The target is a bacterial YcgL domain-containing protein, BW247_15695, or possibly one domain of it. Its site combines a helix, nearby strands and loops into a greasy patch with charged edges, and the binder is an 86-residue minibinder. Nothing here has been tested at the bench: all structures and effects on binding are a model's predictions.

Target sequence: MKCFVYRSERRADTYLYLPRADDFSTVPEALMRVFGKASLALEFELTPARKLAQAEPRQVMESLREQGFYLQMPPANETLI

Starting binder: HKYSSKEKRELLKEIAIWIAKEFGLSPITVFKFLKQQLKGVPPSEIKGRIGFLLEFFFYEKYGKLPSEKELKKLKKEVYKKFFENQ

This is the structural model for those sequences.
């Protein structure tokens, strides 16, 4: 499936994956307000075999099918108390 | 490292009860959202994501984002209750 990755300008290391470019209609309003302004960072073909640095491909695919988006928050950072 | 899937589930359940009480929401609804957005997140990484989730539920309740001061207060309460021991 096609995957479009948007970077948050407001929040470091925070990404939003969508199945269609520039289609945020499936993302809750509150989530988009917290996420902030989105910039397209990457576009690729997502398959179960695709290696992702900070996500499991099958989990991303499931979320895109079930919710219409996948939110990737930054890895745990103990300095962010 | 150490949390099992069962321990993560119990932690999220307790956090959901706290959030639901704080924002006047259903604990079941909050728990479902936490499980969904934290799926695949190890328990050690949950603490770093709490700020995003608190802003989300604050916006759901009040129709606006929390101030930096309000968010800091909410984070301090959650960290003290669920993450501060050790």
């Amino acid at each position: 499936m096609k995957c479009f990755v948007y970077r948050s300008e407001r929040r470091a290391d925070t990404y939003l994956y969508l199945p269609r470019a520039d289609d945020f209609s499936t993302v809750p309003e509150a989530l988009m307000r917290v996420f902030g302004k989105a910039s397209l960072a990457l576009e690729f073909e997502l398959t179960p075999a695709r290696k992702l640095a900070q996500a499991e491909p099958r989990q991303v695919m499931e979320s895109l099918r079930e919710q219409g988006f996948y939110l990737q928050m930054p890895p745990a950072n103990e300095t962010l108390i | 490292h150490k949390y099992s899937s069962k321990e993560k589930r119990e932690l999220l359940k307790e956090i959901a009860i706290w959030i639901a009480k704080e924002f006047g929401l259903s604990p079941i609804t909050v728990f479902k959202f936490l499980k969904q957005q934290l799926k695949g997140v190890p328990p050690s990484e949950i603490k770093g994501r709490i700020g995003f989730l608190l802003e989300f539920f604050f916006y759901e309740k009040y129709g606006k984002l929390p101030s930096e001061k309000e968010l800091k207060k909410l984070k301090k309460e959650v960290y003290k209750k669920f993450f501060e021991n050790q």

At the outset, the binder's third helix lays Phe52, Phe56 and Tyr59 across the target's Ala30, Leu31 and Val34, with polar contacts on either side. Each mutant is compared with the baseline, the best design up to that point.

What does p.Lys47Val/p.Val78Phe do to the starting design? It ranks higher and becomes the baseline. In helix 3, Lys47 had no lasting contact, while valine grazes the target's Ala76 and Asn77. Neither side chain at position 78, in helix 4, engages the target. The binder's Phe52 also gains the target's Thr14, so a subtle change in seating may be responsible.

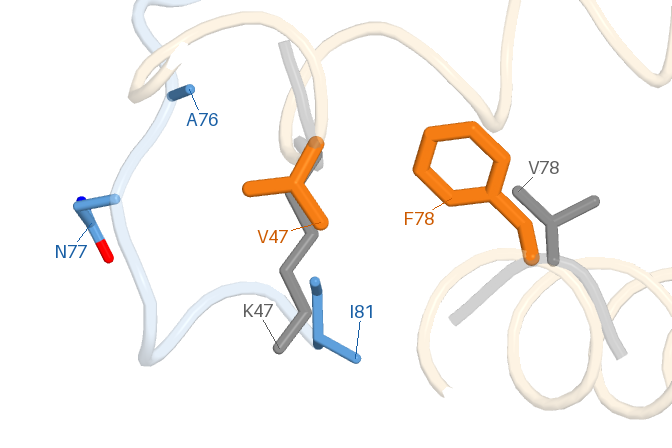
The p.Lys47Val/p.Val78Phe sites near target Ala76, Asn77 and Ile81, with old side chains gray, new ones orange and target residues blue. The close-ups each come from a single predicted structure, whose polar contacts are dashed; the text counts only contacts that most of the models share.

How does p.Lys39Arg/p.Glu60Asp/p.Gln86Arg fare? It ranks far lower, and the model cannot place it reliably. The binder's loop residue Lys39 had a salt bridge to the target's Glu62 and a backbone hydrogen bond to Gln59. Glu60 rested against the target's Ala30, while Gln86 was free. Both interface substitutions preserve charge but alter reach, which may matter, though any of the three could be responsible.

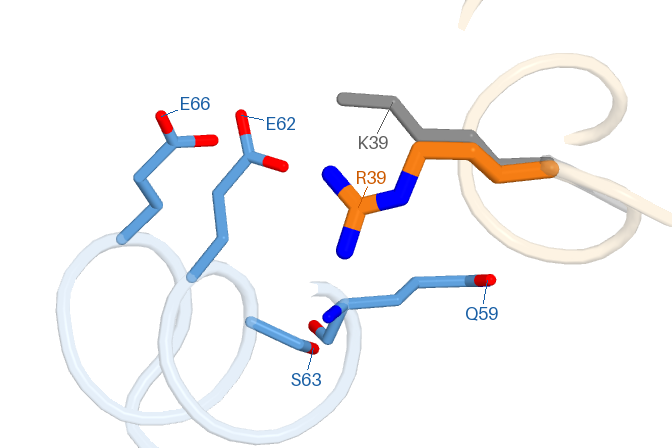
p.Lys39Arg overlaid on the earlier pose, beside target Gln59, Glu62, Ser63 and Glu66.

And p.Pro27Lys/p.Glu45Gln/p.Val47Lys? Predicted binding is essentially unchanged, so the baseline stays. Position 27, in helix 2, remains clear of the target. Gln45 sits more firmly against the target's Pro75 than glutamate did, and Lys47 trades valine's glancing contacts for a faint one with the target's Glu78. This edge seems tolerant.

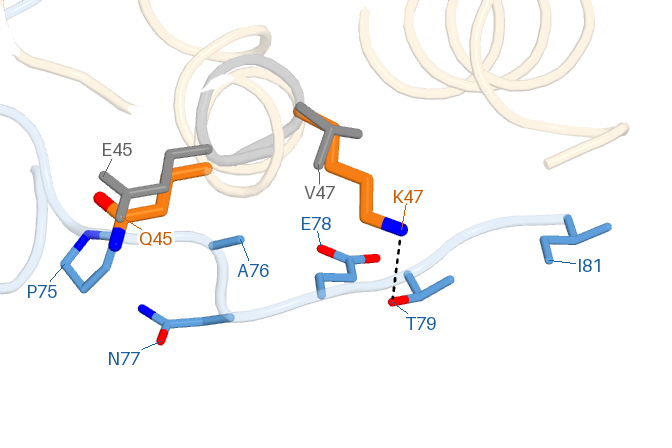
p.Val47Lys and p.Glu45Gln beside the target loop from Pro75 to Ile81.

What happens with p.Phe56Gln/p.Gln86Arg? The mutant is predicted to bind much worse, with no dependable binding mode. The binder's Phe56 covered the target's Ala30 and Leu31, a nonpolar surface that a polar amide probably suits poorly. However, p.Gln86Arg also appeared in the earlier collapse, so the tail cannot be ruled out.

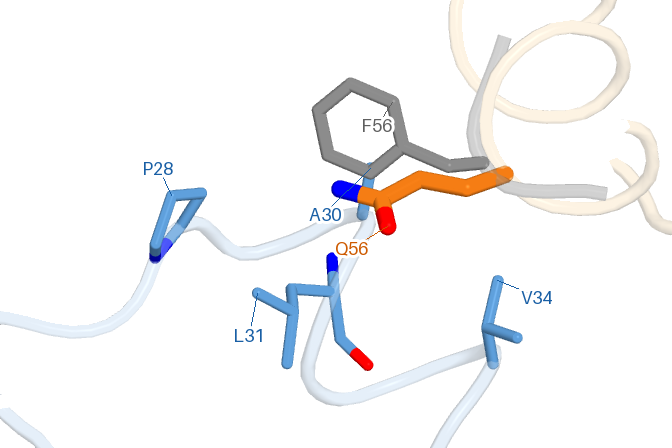
p.Phe56Gln superposed on the earlier pose, with target Pro28, Ala30, Leu31 and Val34.

Where does p.Gln36Ile/p.Val47Phe/p.Phe56Ala land? It ranks lower. Ile36, in helix 2, leans more fully on the target's Gln67, while Phe47 loses valine's light contacts. Ala56 still reaches the target's Ala30 but gives up Leu31, which the binder's Phe33 now touches. The binder's Glu55 also loses its salt bridge to the target's Arg10. Removing the ring at 56 plausibly loosens this whole region.

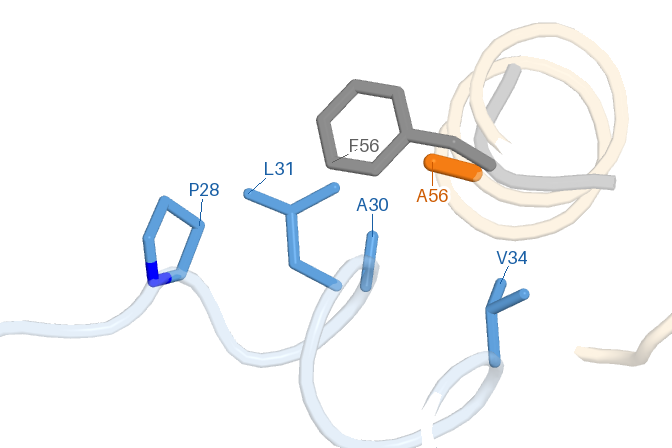
p.Phe56Ala facing target Pro28, Ala30, Leu31 and Val34.

What about p.Arg49Met/p.Phe52Trp? The pair is predicted to be very harmful, and no trustworthy complex emerges. Arg49 lay against the target's Met73. Phe52, a turn further along helix 3, nestled among the target's Arg11, Thr14, Leu31, Val34, Leu71 and Met73. Tryptophan may be too bulky for that pocket, although the loss of arginine could also contribute.

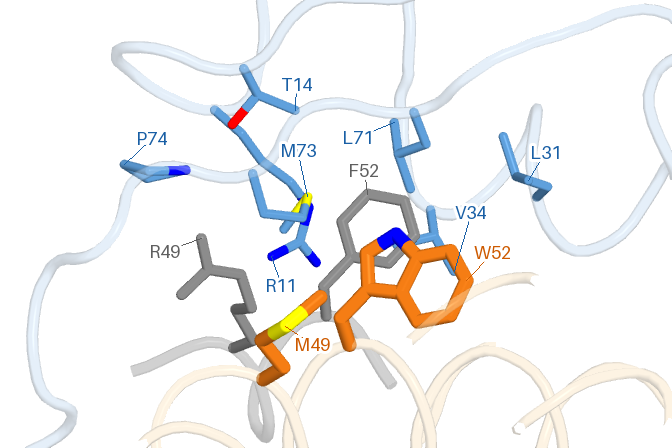
p.Phe52Trp and p.Arg49Met amid target Arg11, Thr14, Leu31, Val34, Leu71, Met73 and Pro74.

How does p.Glu45His/p.Glu60Ser compare? Predicted binding is sharply reduced. His45 loses glutamate's faint contacts with the target's Pro75 and Ala76, and the short Ser60 only skims the target's Ala30. The hydrogen bond from the binder's Gln37 to the target's Gln67 disappears too. These modest losses hardly explain so large a drop.

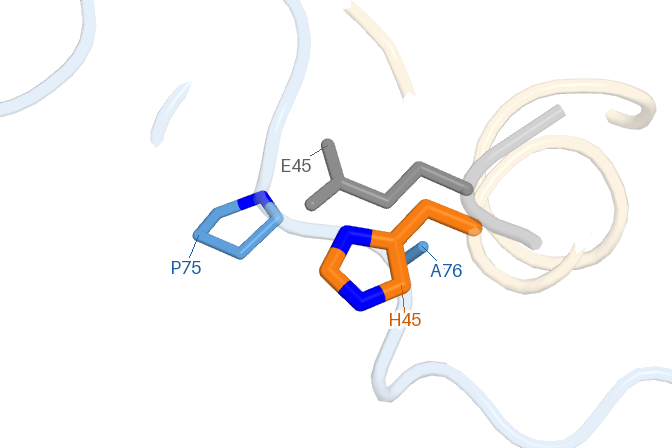
p.Glu45His next to target Pro75 and Ala76.

What comes of p.Leu53Phe/p.Phe83Tyr? This mutant is predicted to bind better and takes over as the baseline. Leu53, in helix 3, made no lasting contact, but phenylalanine reaches the target's Met73, whose flexible, sulfur-containing side chain suits an aromatic neighbor. The binder's Phe56 adds the target's Pro28, while Phe52 lets go of Thr14. Position 83 stays off the interface, making the new ring the likelier, though unproven, cause.

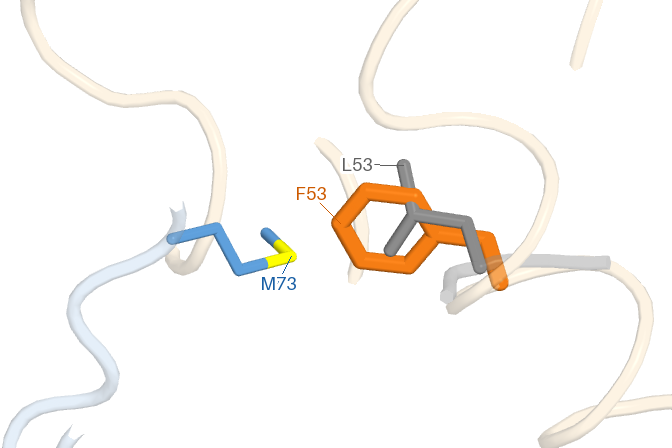
p.Leu53Phe alongside target Met73.

What is the effect of p.Ile50Glu/p.Glu55Arg/p.Glu60Asp? The mutant ranks far lower and has no convincing docked position. Glu55 formed salt bridges with the target's Arg10 and Arg11, so arginine there would be expected to repel them. Glu50 may also bring like charges together, since Ile50 brushed the target's Glu78. With position 60 shortened again near the target's Ala30, the causes cannot be separated.

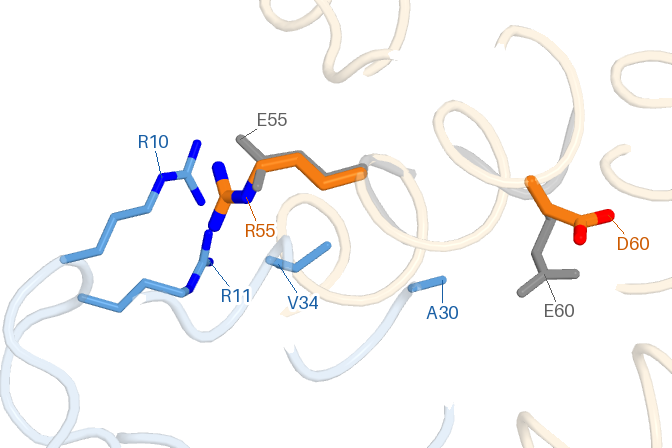
p.Glu55Arg and p.Glu60Asp mapped onto the earlier pose, with target Arg10, Arg11, Ala30 and Val34.

How does the model judge p.Lys6Glu/p.Val47Arg/p.Phe56Tyr? The combination is predicted to be harmless, and the baseline stands. Position 6, in helix 1, has no target partner, and Arg47 settles against the target's Glu78, which valine only grazed. Tyr56 loses the target's Pro28 but still covers Ala30 and Leu31, suggesting that the ring can do its job with a hydroxyl attached.

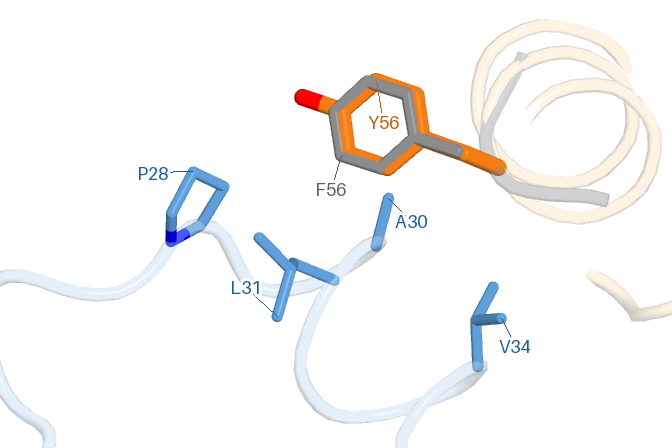
p.Phe56Tyr near target Pro28, Ala30, Leu31 and Val34.

What follows from p.Lys39Ser/p.Arg49Tyr/p.Phe56Ala? Predicted binding falls steeply. Ser39 gives up both the salt bridge to the target's Glu62 and the backbone hydrogen bond to Gln59. Ala56 retains only the target's Ala30. Tyr49 preserves arginine's contact with the target's Met73 and its hydrogen bond to the Pro74 backbone, so the two truncations are the stronger suspects. New contacts from the binder's Phe33 and Phe52, to the target's Leu31 and Phe35 respectively, evidently do not compensate.

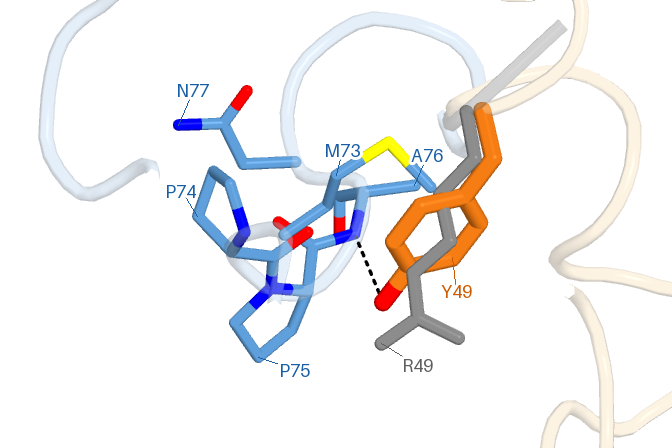
p.Arg49Tyr along the target stretch from Met73 to Asn77.

And p.Phe52Tyr/p.Tyr59Leu? It is predicted to bind far worse, and its placement becomes uncertain. Tyrosine at 52 would push a hydroxyl into the largely greasy pocket around the target's Leu31, Val34 and Leu71. Meanwhile, Tyr59 hydrogen-bonded to the target's Glu29 and Arg33 and lay over Ala30, and leucine's side chain cannot make those bonds. Either change could be costly.

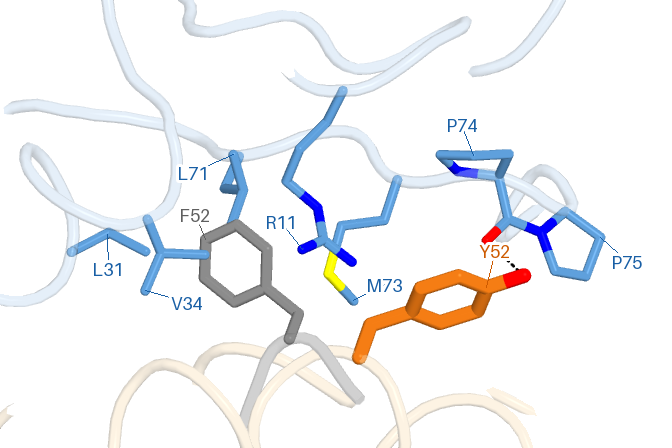
p.Phe52Tyr among target Arg11, Leu31, Val34, Leu71, Met73, Pro74 and Pro75.

What does p.Val47Arg/p.Phe56Tyr do with Lys6 left in place? It ranks about level with the baseline, which is retained. Arg47 lightly touches the target's Glu78 and Leu80, and Tyr56 keeps phenylalanine's contacts with the target's Pro28, Ala30 and Leu31. Since the version with p.Lys6Glu ranks similarly, that substitution appears to matter little.

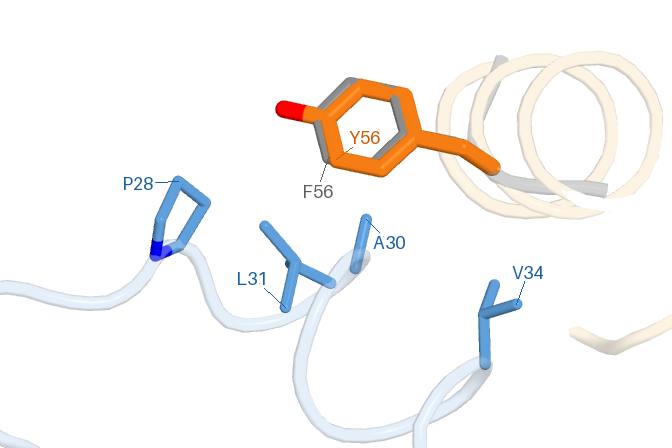
p.Phe56Tyr against target Pro28, Ala30, Leu31 and Val34.

How does p.Val47Arg/p.Leu54Ile/p.Tyr79Lys turn out? Predicted binding is improved, making this the new baseline. Arg47 holds no steady contact here, position 54 stays off the interface, and the binder's Lys39 eases away from the target's Gln59. In helix 4, however, Lys79 meets the target's Ile81, which tyrosine did not engage. Lysine's long hydrocarbon stem can lie against a nonpolar residue and may explain the gain, though it is not tested alone.

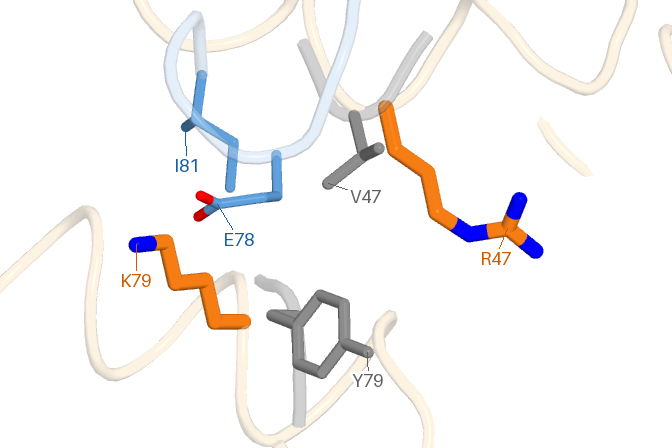
p.Tyr79Lys and p.Val47Arg near target Glu78 and Ile81.

What does the model make of p.Leu11Lys/p.Glu45Arg/p.Phe56Tyr? It ranks lower. Position 11, in helix 1, touches the target in neither form. Arg45 rests more firmly on the target's Pro75, Tyr56 keeps the same partners as phenylalanine, and the binder's Gln36 loses a hydrogen bond to the target's Gln67. Tyr56 was tolerated before, so that lost bond or a disturbance of the binder's own fold by Lys11 may be responsible.

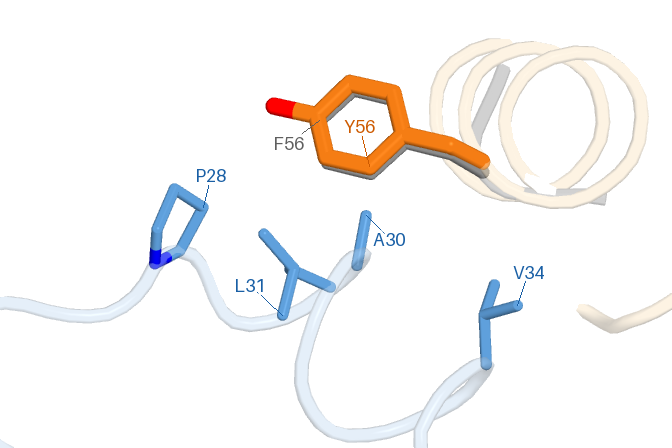
p.Phe56Tyr beside target Pro28, Ala30, Leu31 and Val34.

Where does p.Tyr59Asn/p.Lys79Tyr leave the design? Predicted binding is greatly reduced. Asn59 loses tyrosine's hydrogen bonds to the target's Glu29 and Arg33, and only skims Ala30 and Arg33. Tyr79 swaps contact with the target's Ile81 for a faint one with Thr79. Earlier baselines also carried Tyr79, so the size of the drop points toward position 59, where polarity without reach seems insufficient.

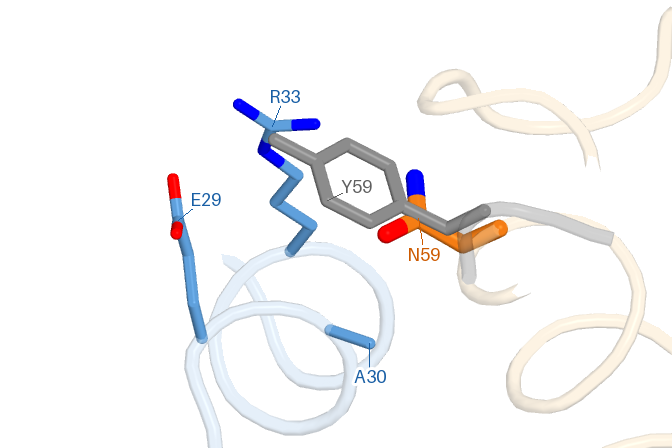
p.Tyr59Asn opposite target Glu29, Ala30 and Arg33.

The best design overall is therefore the baseline established by p.Val47Arg/p.Leu54Ile/p.Tyr79Lys. Relative to the start, it carries p.Lys47Arg/p.Leu53Phe/p.Leu54Ile/p.Val78Phe/p.Tyr79Lys/p.Phe83Tyr. It is predicted to bind far better, with a confidently modelled interface that includes a backbone hydrogen bond between the binder's Gly48 and the target's Ile81.

Final binder: HKYSSKEKRELLKEIAIWIAKEFGLSPITVFKFLKQQLKGVPPSEIRGRIGFFIEFFFYEKYGKLPSEKELKKLKKEFKKKFYENQ

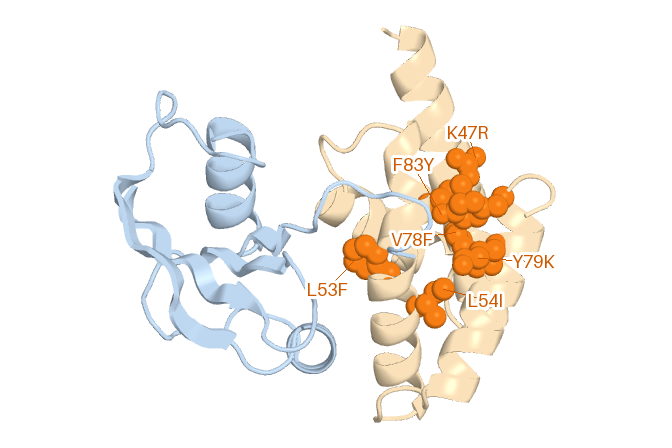
The final complex, with the target pale blue, the binder pale orange and side chains that differ from the start as orange spheres.

So what does this target want? Allowing that substitutions always came in groups, the predictions favor an aromatic face on helix 3. That means phenylalanine at 52 for the target's pocket around Leu31, Val34 and Leu71, phenylalanine at 53 beside Arg49 to cover its Met73, and phenylalanine or tyrosine at 56 over its Ala30 and Leu31. At 59 they favor tyrosine, which offers both a ring and hydrogen bonds to the target's Glu29 and Arg33.

Around that face, the favored binder has Glu55 opposite the target's Arg10 and Arg11, Lys39 opposite its Glu62 and Glu66, and Gln36 and Gln37 bonding to its Gln67. Glu60 stays against the target's Ala30, and Lys79 reaches its Ile81. Position 47 appears more forgiving. The predictions argue against enlarging the ring at 52, losing the rings at 56 or 59, reversing the charge at 55, replacing Lys39 or shortening Glu60.